A valine next to the end of the target's chain is the most distinctive feature of this site: it lies in a strand whose backbone can pair with that of a binder. The target is a nucleotidyltransferase domain-containing protein from Lachnospiraceae, and the sequence shown may be one domain of it. The binder is a nanobody, numbered sequentially along its chain. All structures and outcomes here are computed predictions; no binding was measured.

Target sequence: MTAQVSKIVENDFRKRLERVLYLIESYGIRYSEIGVFGSYARNDYVAASDIDLCIITDYRPGLKVSGSLREDAEELNVDIVWITPDSFQNSDSRFMTNIRKDYRRVA

Starting design: QVQLVESGGGLVQPGRSLRLSCAASGYIPSIFNRAWYRQAPGKQRELVASISGFGNTEYADSVKGRFTISRDNGKNTVYLQMNSLKPEDTAVYYCNVGGLLYWGQGTQVTVSS

Structure prediction before any mutation:
Amino acid sequence: MTAQVSKIVENDFRKRLERVLYLIESYGIRYSEIGVFGSYARNDYVAASDIDLCIITDYRPGLKVSGSLREDAEELNVDIVWITPDSFQNSDSRFMTNIRKDYRRVA
Amino acid sequence: QVQLVESGGGLVQPGRSLRLSCAASGYIPSIFNRAWYRQAPGKQRELVASISGFGNTEYADSVKGRFTISRDNGKNTVYLQMNSLKPEDTAVYYCNVGGLLYWGQGTQVTVSS
């Protein structure tokens, strides 16, 4: 029972992640890498948890494209954070340090 | 649904080479990161090499200059060329796609005189 429920939740995570990565590609987003942080990266999520996704890029798209992607991602319960490569590598902020700590690269 | 199958492992003498292959049994979008990990007995799994959808590569310090990751998008396959093998490279090598999405079952590499 517990193993079956865990498999269902894991399959849902995989599908949502695959779908949002497809959307990012379809919008023509230029990026250095994409990763997951937060509960899904730590493997301590629950079924209601949002997927925390960071897009590492120097080429953040304009508000129309980034807004449309955000709306599509919200339908999938995915929270998108835009980070520059320099910030990801060099920033000492607590926010960035916490992201790097959990980070799991997916693309 | 998608299965990753590693091949090319075996027993070799120090200083020799092996080429590992990882073939996918189904479609995998090119955007997904591909990687090789390894795990020696009693140790945690560690990243060996990765290659992005754009061809950008990363290597563990212990293998830089000796190992090369590459991919053949047409064959849905990723490779690890391992040159100048050392006993410290002995491990089970695992193929990974998408960071969290797909793992192979592993192939044993043993470097021993």

The valine is Val106 of the target. In the starting design, the backbone of binder Asn33 in CDR1, the first binding loop, hydrogen-bonded with the backbone of Val106. Nearby, binder Ile31 and Phe32 met the target helix residues Leu21 and Glu18, and Phe54 in CDR2 lay against target Tyr31. In CDR3, Leu100 sat among target Phe13, Val36 and Arg104, Leu101 touched Arg14 and Leu17, and Tyr102 hydrogen-bonded to Glu18. The site therefore combines greasy patches with charges of both signs. The starting design was the first template.

## Design 1: P29G

The change was P29G in CDR1, where Pro29 had made no steady contact with the target. The design scored above the template and became the new template. Gly29 itself only grazed target Tyr22, but Tyr27 and Phe32 now also met Tyr22, and Ile31 reached Glu25. Glycine is more flexible than proline, which may have let the loop settle closer.

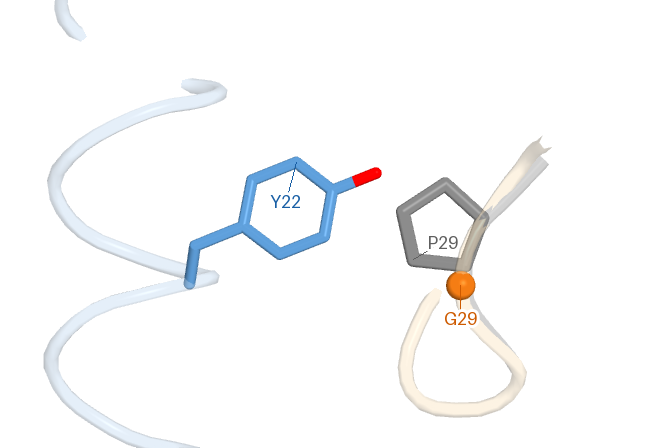
P29G in CDR1, with the old side chain in gray, the new residue in orange and target Tyr22 in blue. Here and below, any dashes link polar atoms that lie close in one sampled model; the text follows the consensus of the predictions, so the two can differ.

## Design 2: F32Y and G98T

Two changes were made together. Phe32 had lain against target Glu18, Leu21 and Tyr22, while Gly98 in CDR3 had only skimmed Arg105 and Val106. The design scored far below the template, which was kept. No reliable placement was predicted, so new contacts cannot be read. Threonine is bulkier than glycine and may have crowded the target strand, but the pair does not isolate either change.

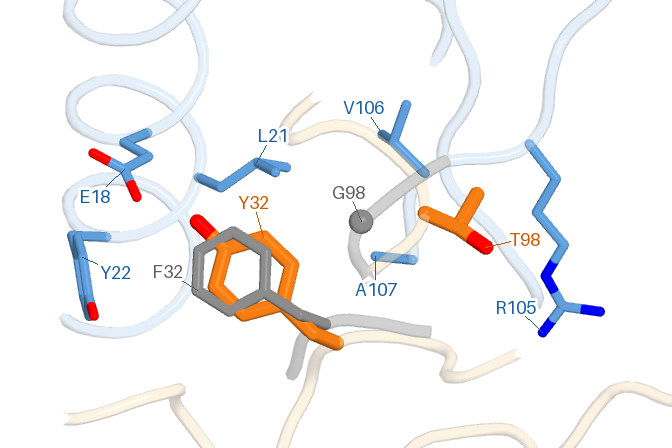
F32Y and G98T laid onto the earlier pose, near target Glu18, Leu21, Tyr22, Arg105, Val106 and Ala107.

## Design 3: G99A

The single change was G99A, at a CDR3 glycine lying lightly near target Arg105 and Val106. The design scored level with the template, which stayed in place. Ala99 now rested on Arg104, while Ile31 lost its contact with Glu25. A lone methyl group is small, so little net effect is plausible.

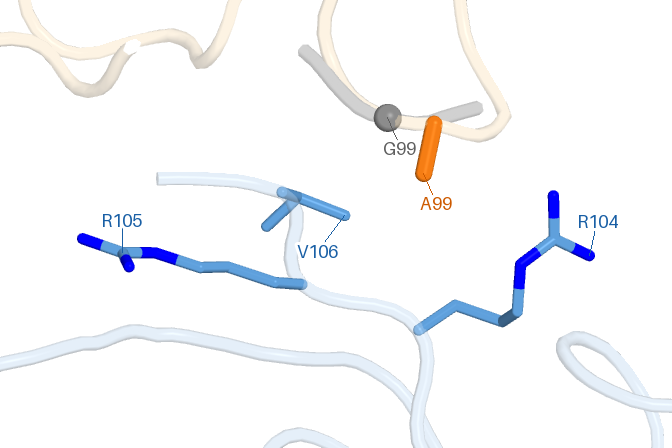
G99A in CDR3, beside target Arg104, Arg105 and Val106.

## Design 4: G99V and Y102K

The changes were G99V, at the same lightly placed glycine, and Y102K, at a tyrosine that touched target Arg14 and Glu18 and hydrogen-bonded to Glu18. Again the score matched the template's, and the template was unchanged. The predicted pose shifted. Val99 met Arg14, and its backbone hydrogen-bonded to Tyr40; Lys102 found no steady partner. Phe32 gained Leu17 and Asn33 gained Arg105, whereas Ile31 exchanged Glu25 and Tyr31 for Tyr22, and Tyr27 lost Tyr22. These gains may have offset the losses.

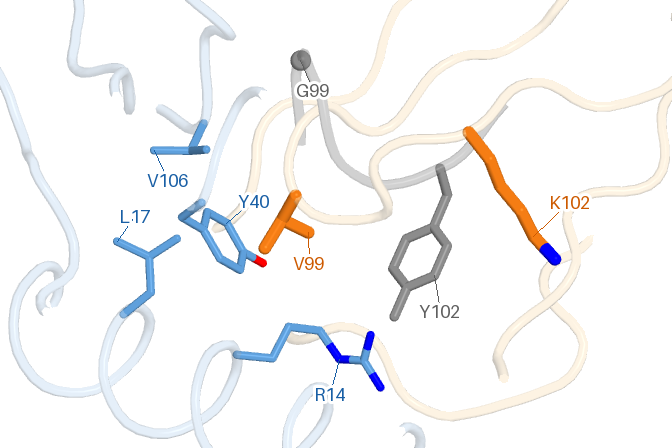
G99V and Y102K in the new pose, with target Arg14, Leu17, Tyr40 and Val106.

## Design 5: Y27L and I31Y

Both changes fell in CDR1. Tyr27 had touched target Tyr22, and Ile31 had touched Glu25 and Tyr31. The design scored below the template, so neither change was carried forward. Leu27 made no steady contact, and Tyr31 of the binder kept only Glu25. Phe32 also lost Tyr22, and Leu101 lost Glu18. Leucine lacks the aromatic ring that had met Tyr22, one possible cost.

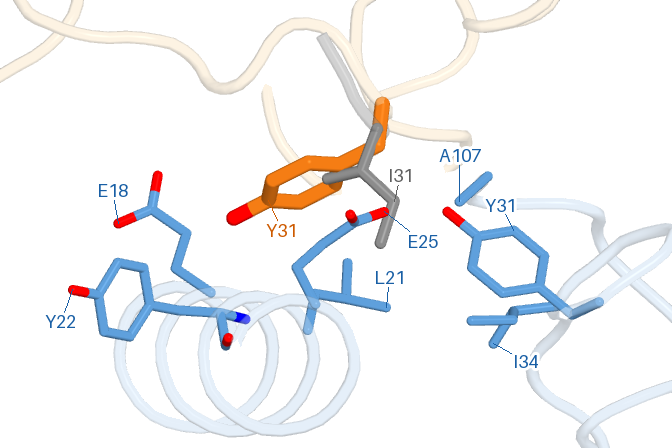
I31Y in CDR1, near target Glu18, Leu21, Tyr22, Glu25, Tyr31, Ile34 and Ala107.

## Design 6: F32I and L100V

Here two hydrophobic residues were exchanged for other hydrophobic ones. Phe32 had touched target Glu18, Leu21 and Tyr22; Leu100 had touched Phe13, Val36 and Arg104. The design and the template scored alike, and the template was retained. Ile32 kept only Leu21, but Val100 held all three of its predecessor's contacts. Ile31 gained Ala107 and Asn33 gained side-chain contact with Val106, while Tyr27 lost Tyr22. Preserved hydrophobic character may explain the small effect.

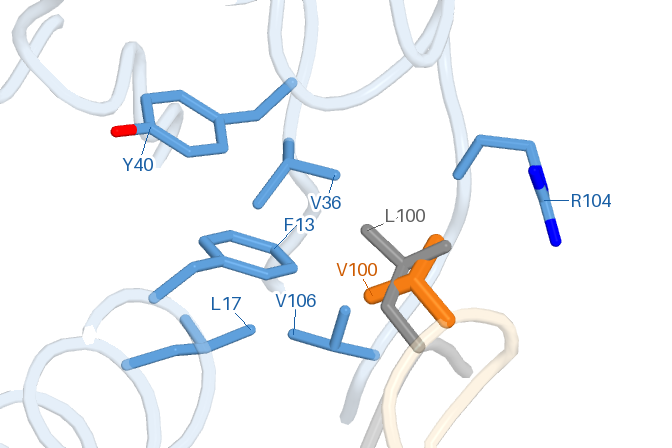
L100V in CDR3, with target Phe13, Leu17, Val36, Tyr40, Arg104 and Val106.

## Design 7: N33D and Y102D

Two aspartates were introduced. Asn33 had paired its backbone with that of target Val106 and touched Ala107; Tyr102 had touched Arg14 and Glu18, with a hydrogen bond to Glu18. The design scored far below the template, which stood. The prediction settled on no dependable pose. Asp102 would have placed a negative charge near Glu18, a likely source of repulsion, though N33D could also have contributed.

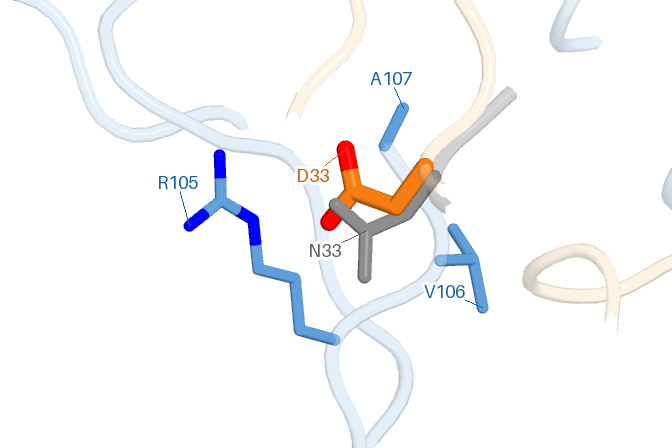
N33D laid onto the earlier pose, beside target Arg105, Val106 and Ala107.

## Design 8: I31L and L100K

Ile31 had lain against target Glu25 and Tyr31, and Leu100 against Phe13, Val36 and Arg104. With both changed, the design scored far below the template and was set aside. Its placement was too uncertain to give new contacts. Lys100 would have brought a positive charge towards Arg104 and the greasy surface beside it, which may have been costly; I31L was not tested alone.

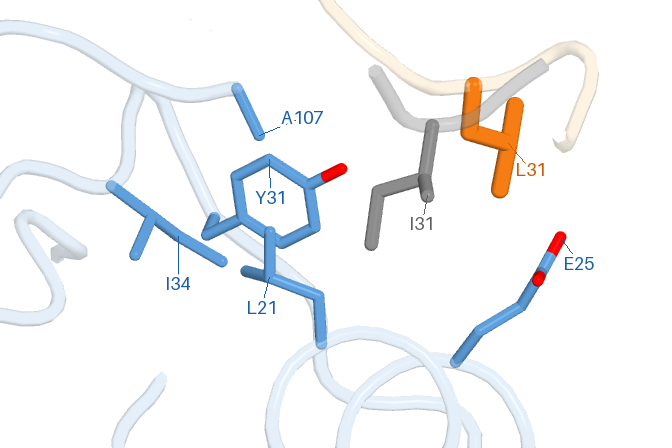
I31L laid onto the earlier pose, near target Leu21, Glu25, Tyr31, Ile34 and Ala107.

## Design 9: G98D and Y102V

Gly98 had just brushed target Arg105 and Val106, and Tyr102 had touched Arg14 and Glu18 while hydrogen-bonding to Glu18. The altered design scored far below the template, which remained in use. No trustworthy pose emerged. The valine side chain cannot hydrogen-bond to Glu18, a possible cost, although Y102K had also lost that bond without a lower score. The share due to G98D is unknown.

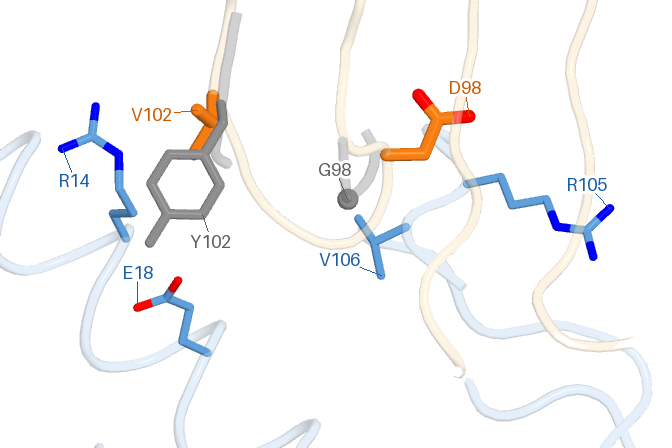
G98D and Y102V laid onto the earlier pose, with target Arg14, Glu18, Arg105 and Val106.

## Design 10: F32Y and E58R

F32Y returned, this time with E58R in CDR2. Phe32 had touched target Glu18, Leu21 and Tyr22, and Glu58 had come lightly near Arg105. The design scored on a par with the template, which was kept. Tyr32 of the binder held only Leu21. Arg58 formed a salt bridge with target Glu33 but sat close to the like charge of Arg105, so attraction and repulsion may have roughly cancelled. Tyr27 lost Tyr22, and Ile31 lost Glu25.

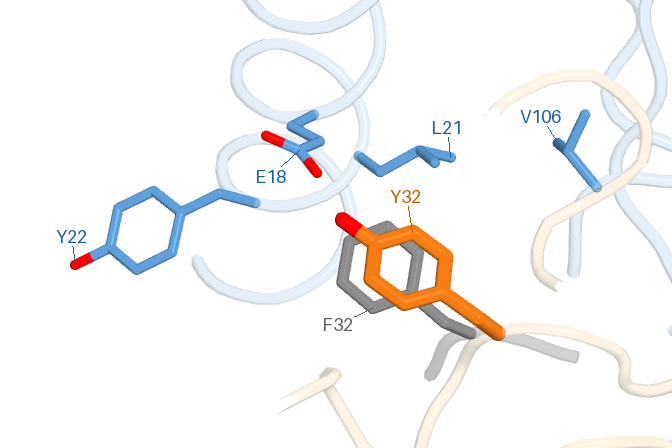
F32Y in CDR1, beside target Glu18, Leu21, Tyr22 and Val106.

## Design 11: N33A and L100R

Asn33 had paired with the backbone of target Val106 and touched Ala107; Leu100 had occupied the patch of Phe13, Val36 and Arg104. The design scored far below the template, which was not replaced. The model offered no firm pose. Arg100 would have carried a positive charge towards Arg104, a plausible penalty, but the effect of N33A cannot be separated.

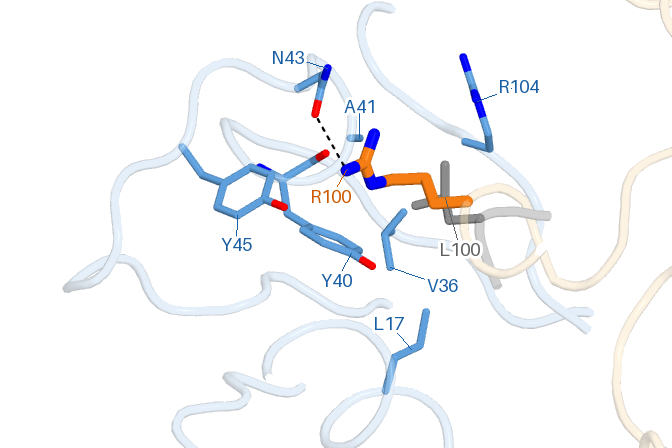
L100R in CDR3, near target Leu17, Val36, Tyr40, Ala41, Asn43, Tyr45 and Arg104.

## Design 12: F54L and L100F

Phe54 had lain against target Tyr31, and Leu100 against Phe13, Val36 and Arg104. The design scored far above the template and replaced it. Leu54 kept Tyr31. Phe100 held the earlier contacts, added Leu17, Ala41 and Val106, and made a backbone hydrogen bond to Arg14. Ile31 gained Ile24, while Leu101 lost its backbone hydrogen bond to Arg14 and Tyr102 lost side-chain packing on Glu18. The larger aromatic side chain probably covered more of the hydrophobic patch, but the two changes were not separated.

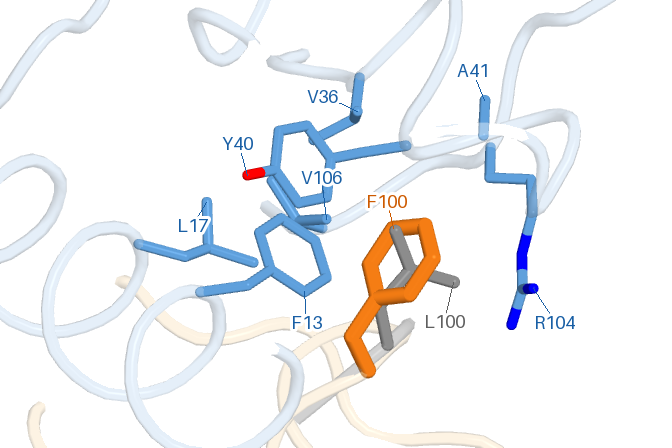
L100F in CDR3, with target Phe13, Leu17, Val36, Tyr40, Ala41, Arg104 and Val106.

## Design 13: F32L and Y102V

Phe32 had touched target Glu18, Leu21 and Tyr22, and Tyr102 had hydrogen-bonded to Glu18. The design scored far below the template, which was left as it was. Leu32 only grazed Leu21, Val106 and Ala107, and Val102 had no steady contact. Tyr27 lost Tyr22, and the hydrogen bonds from the Gly29 backbone to Tyr22 and from Ser30 to Glu25 disappeared. Both altered side chains had left Glu18 at once, which may have mattered.

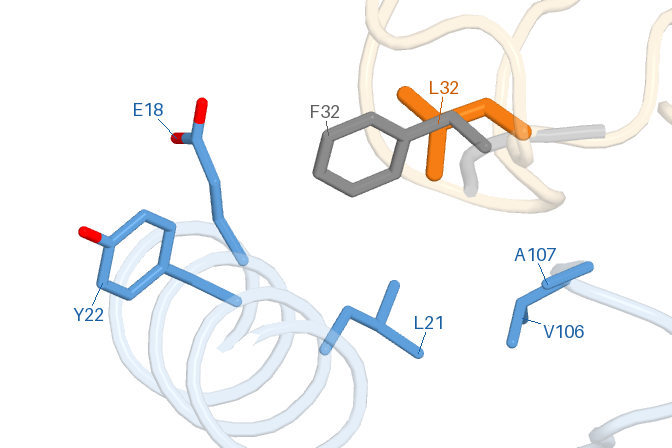
F32L in CDR1, near target Glu18, Leu21, Tyr22, Val106 and Ala107.

## Design 14: F32R and N33I

Phe32 had met target Glu18, Leu21 and Tyr22. Its neighbor Asn33 had touched Arg105, Val106 and Ala107, with backbone pairing to Val106. The design scored far below the template, and neither change was adopted. The predicted position was unreliable. Arg32 would have set a charged group against Leu21 and Tyr22, a possible mismatch; N33I remains unresolved.

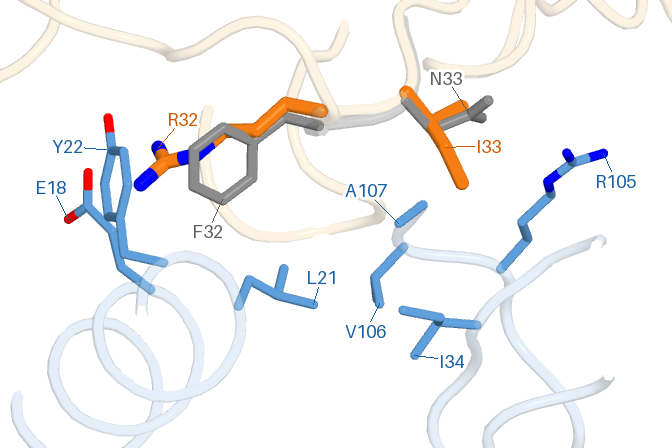
F32R and N33I laid onto the earlier pose, with target Glu18, Leu21, Tyr22, Ile34, Arg105, Val106 and Ala107.

## Design 15: N33L and L101I

Asn33 had touched target Arg105, Val106 and Ala107 and paired with the Val106 backbone; Leu101 had touched Arg14, Leu17 and Glu18. The design scored far above the template and took its place. Leu33 kept every contact, including the backbone pairing. Ile101 retained Leu17 and Glu18 but left Arg14. The backbones of Ser30 and Ile31 gained hydrogen bonds to Glu25, and Tyr102 again lay against Glu18. Hydrophobic Leu33 may suit Val106 and Ala107 better than polar asparagine, though L101I came with it.

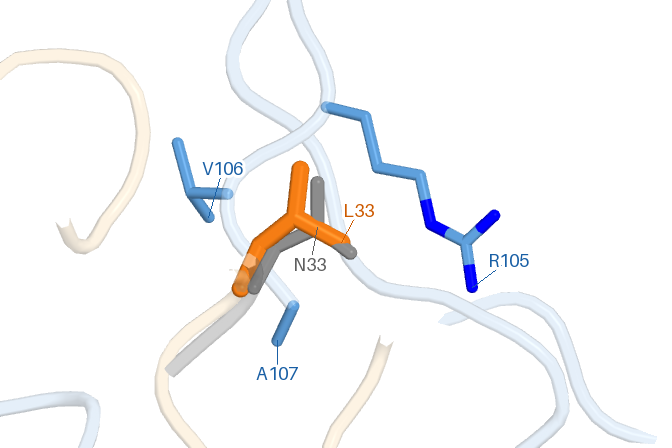
N33L in CDR1, beside target Arg105, Val106 and Ala107.

## Design 16: S30N and G99Q

Ser30 had hydrogen-bonded to target Glu25 through both its backbone and its side chain, and the Gly99 backbone had hydrogen-bonded to Arg104. The design scored far below the template, which was retained. No pose could be relied on. Glutamine is larger and more polar than the alanine and valine that had held level at position 99, so it may have fitted poorly, but S30N could equally have contributed.

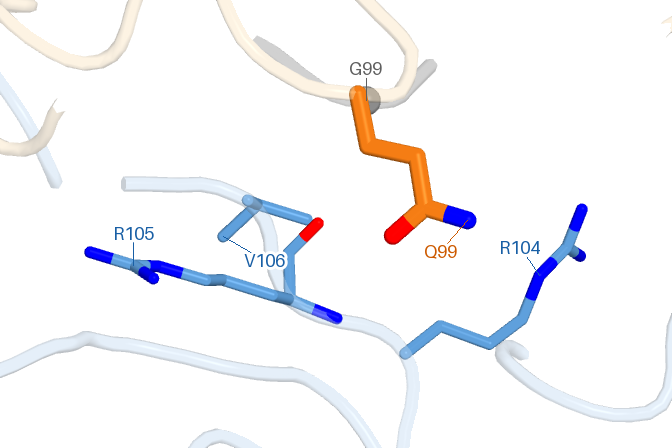
G99Q in CDR3, near target Arg104, Arg105 and Val106.

## Design 17: S52Y and L54I

Both changes were in CDR2. Ser52 had come lightly near target Arg105, and Leu54 had lain against Tyr31. The design scored far below the template, so the changes were dropped. Yet Tyr52 now packed against Arg105, and Ile54 touched both Tyr31 and Ser32. The backbone hydrogen bonds from Ser30 and Ile31 to Glu25 were lost, which may account for part of the drop; the contacts do not fully explain it.

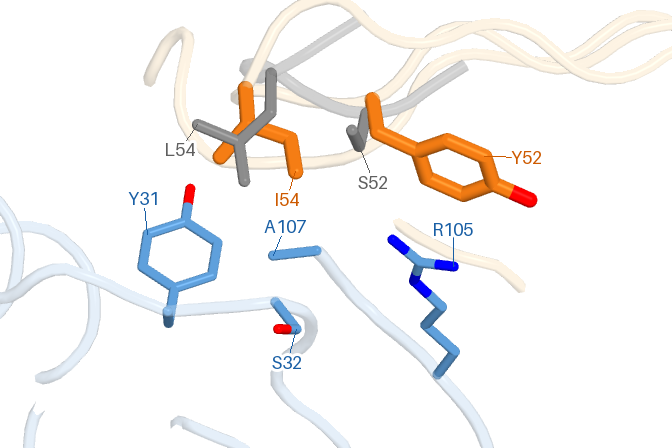
S52Y and L54I in CDR2, with target Tyr31, Ser32, Arg105 and Ala107.

## The overall best

The best design was the template set by N33L and L101I, which also carried P29G, F54L and L100F. It scored far above the starting design, and its interface was predicted with confidence.

Final design: QVQLVESGGGLVQPGRSLRLSCAASGYIGSIFLRAWYRQAPGKQRELVASISGLGNTEYADSVKGRFTISRDNGKNTVYLQMNSLKPEDTAVYYCNVGGFIYWGQGTQVTVSS

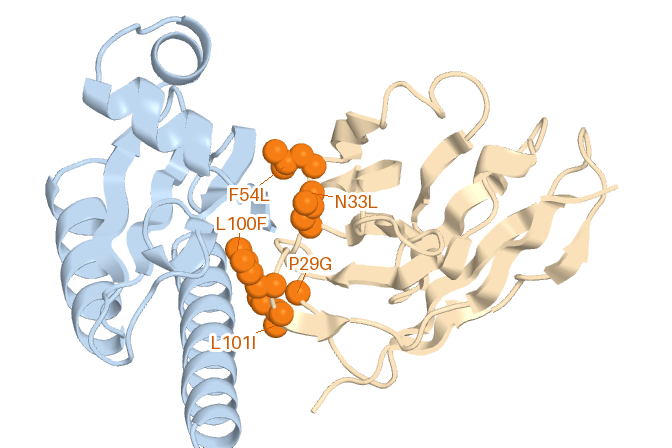
The whole final complex, target in pale blue and binder in pale orange, with side chains that differ from the start as orange spheres.

## What this target wants from a binder

The predictions favored a large hydrophobic side chain at position 100, facing target Phe13, Leu17, Val36 and Arg104. Phenylalanine appeared in a large gain and valine held level, while lysine and arginine appeared only in large losses. Every one of these came with a second change, but positive charge there is best avoided.

At position 33, leucine beside Val106 and Ala107, with the backbone pairing intact, was favored. Aspartate, alanine and isoleucine all fell far below, each with a partner change that could share the blame.

Aromatic residues were the safest choice at 32 and 102, near Glu18. Tyrosine and isoleucine at 32 could hold level, but leucine and arginine came with large losses. At 102, valine and aspartate did too, while lysine held level only in a shifted pose.

Gly29 had the clearest support, having been tested alone. Gly98 was best left small, since threonine and aspartate both accompanied large losses. Position 99 tolerated alanine and, in a pair, valine, but not the pair containing glutamine. Ser30 and Ile31 were best kept for their contacts with Glu25, and Leu54 and Ile101 for theirs with Tyr31 and with Leu17 and Glu18, though none of these four was tested alone.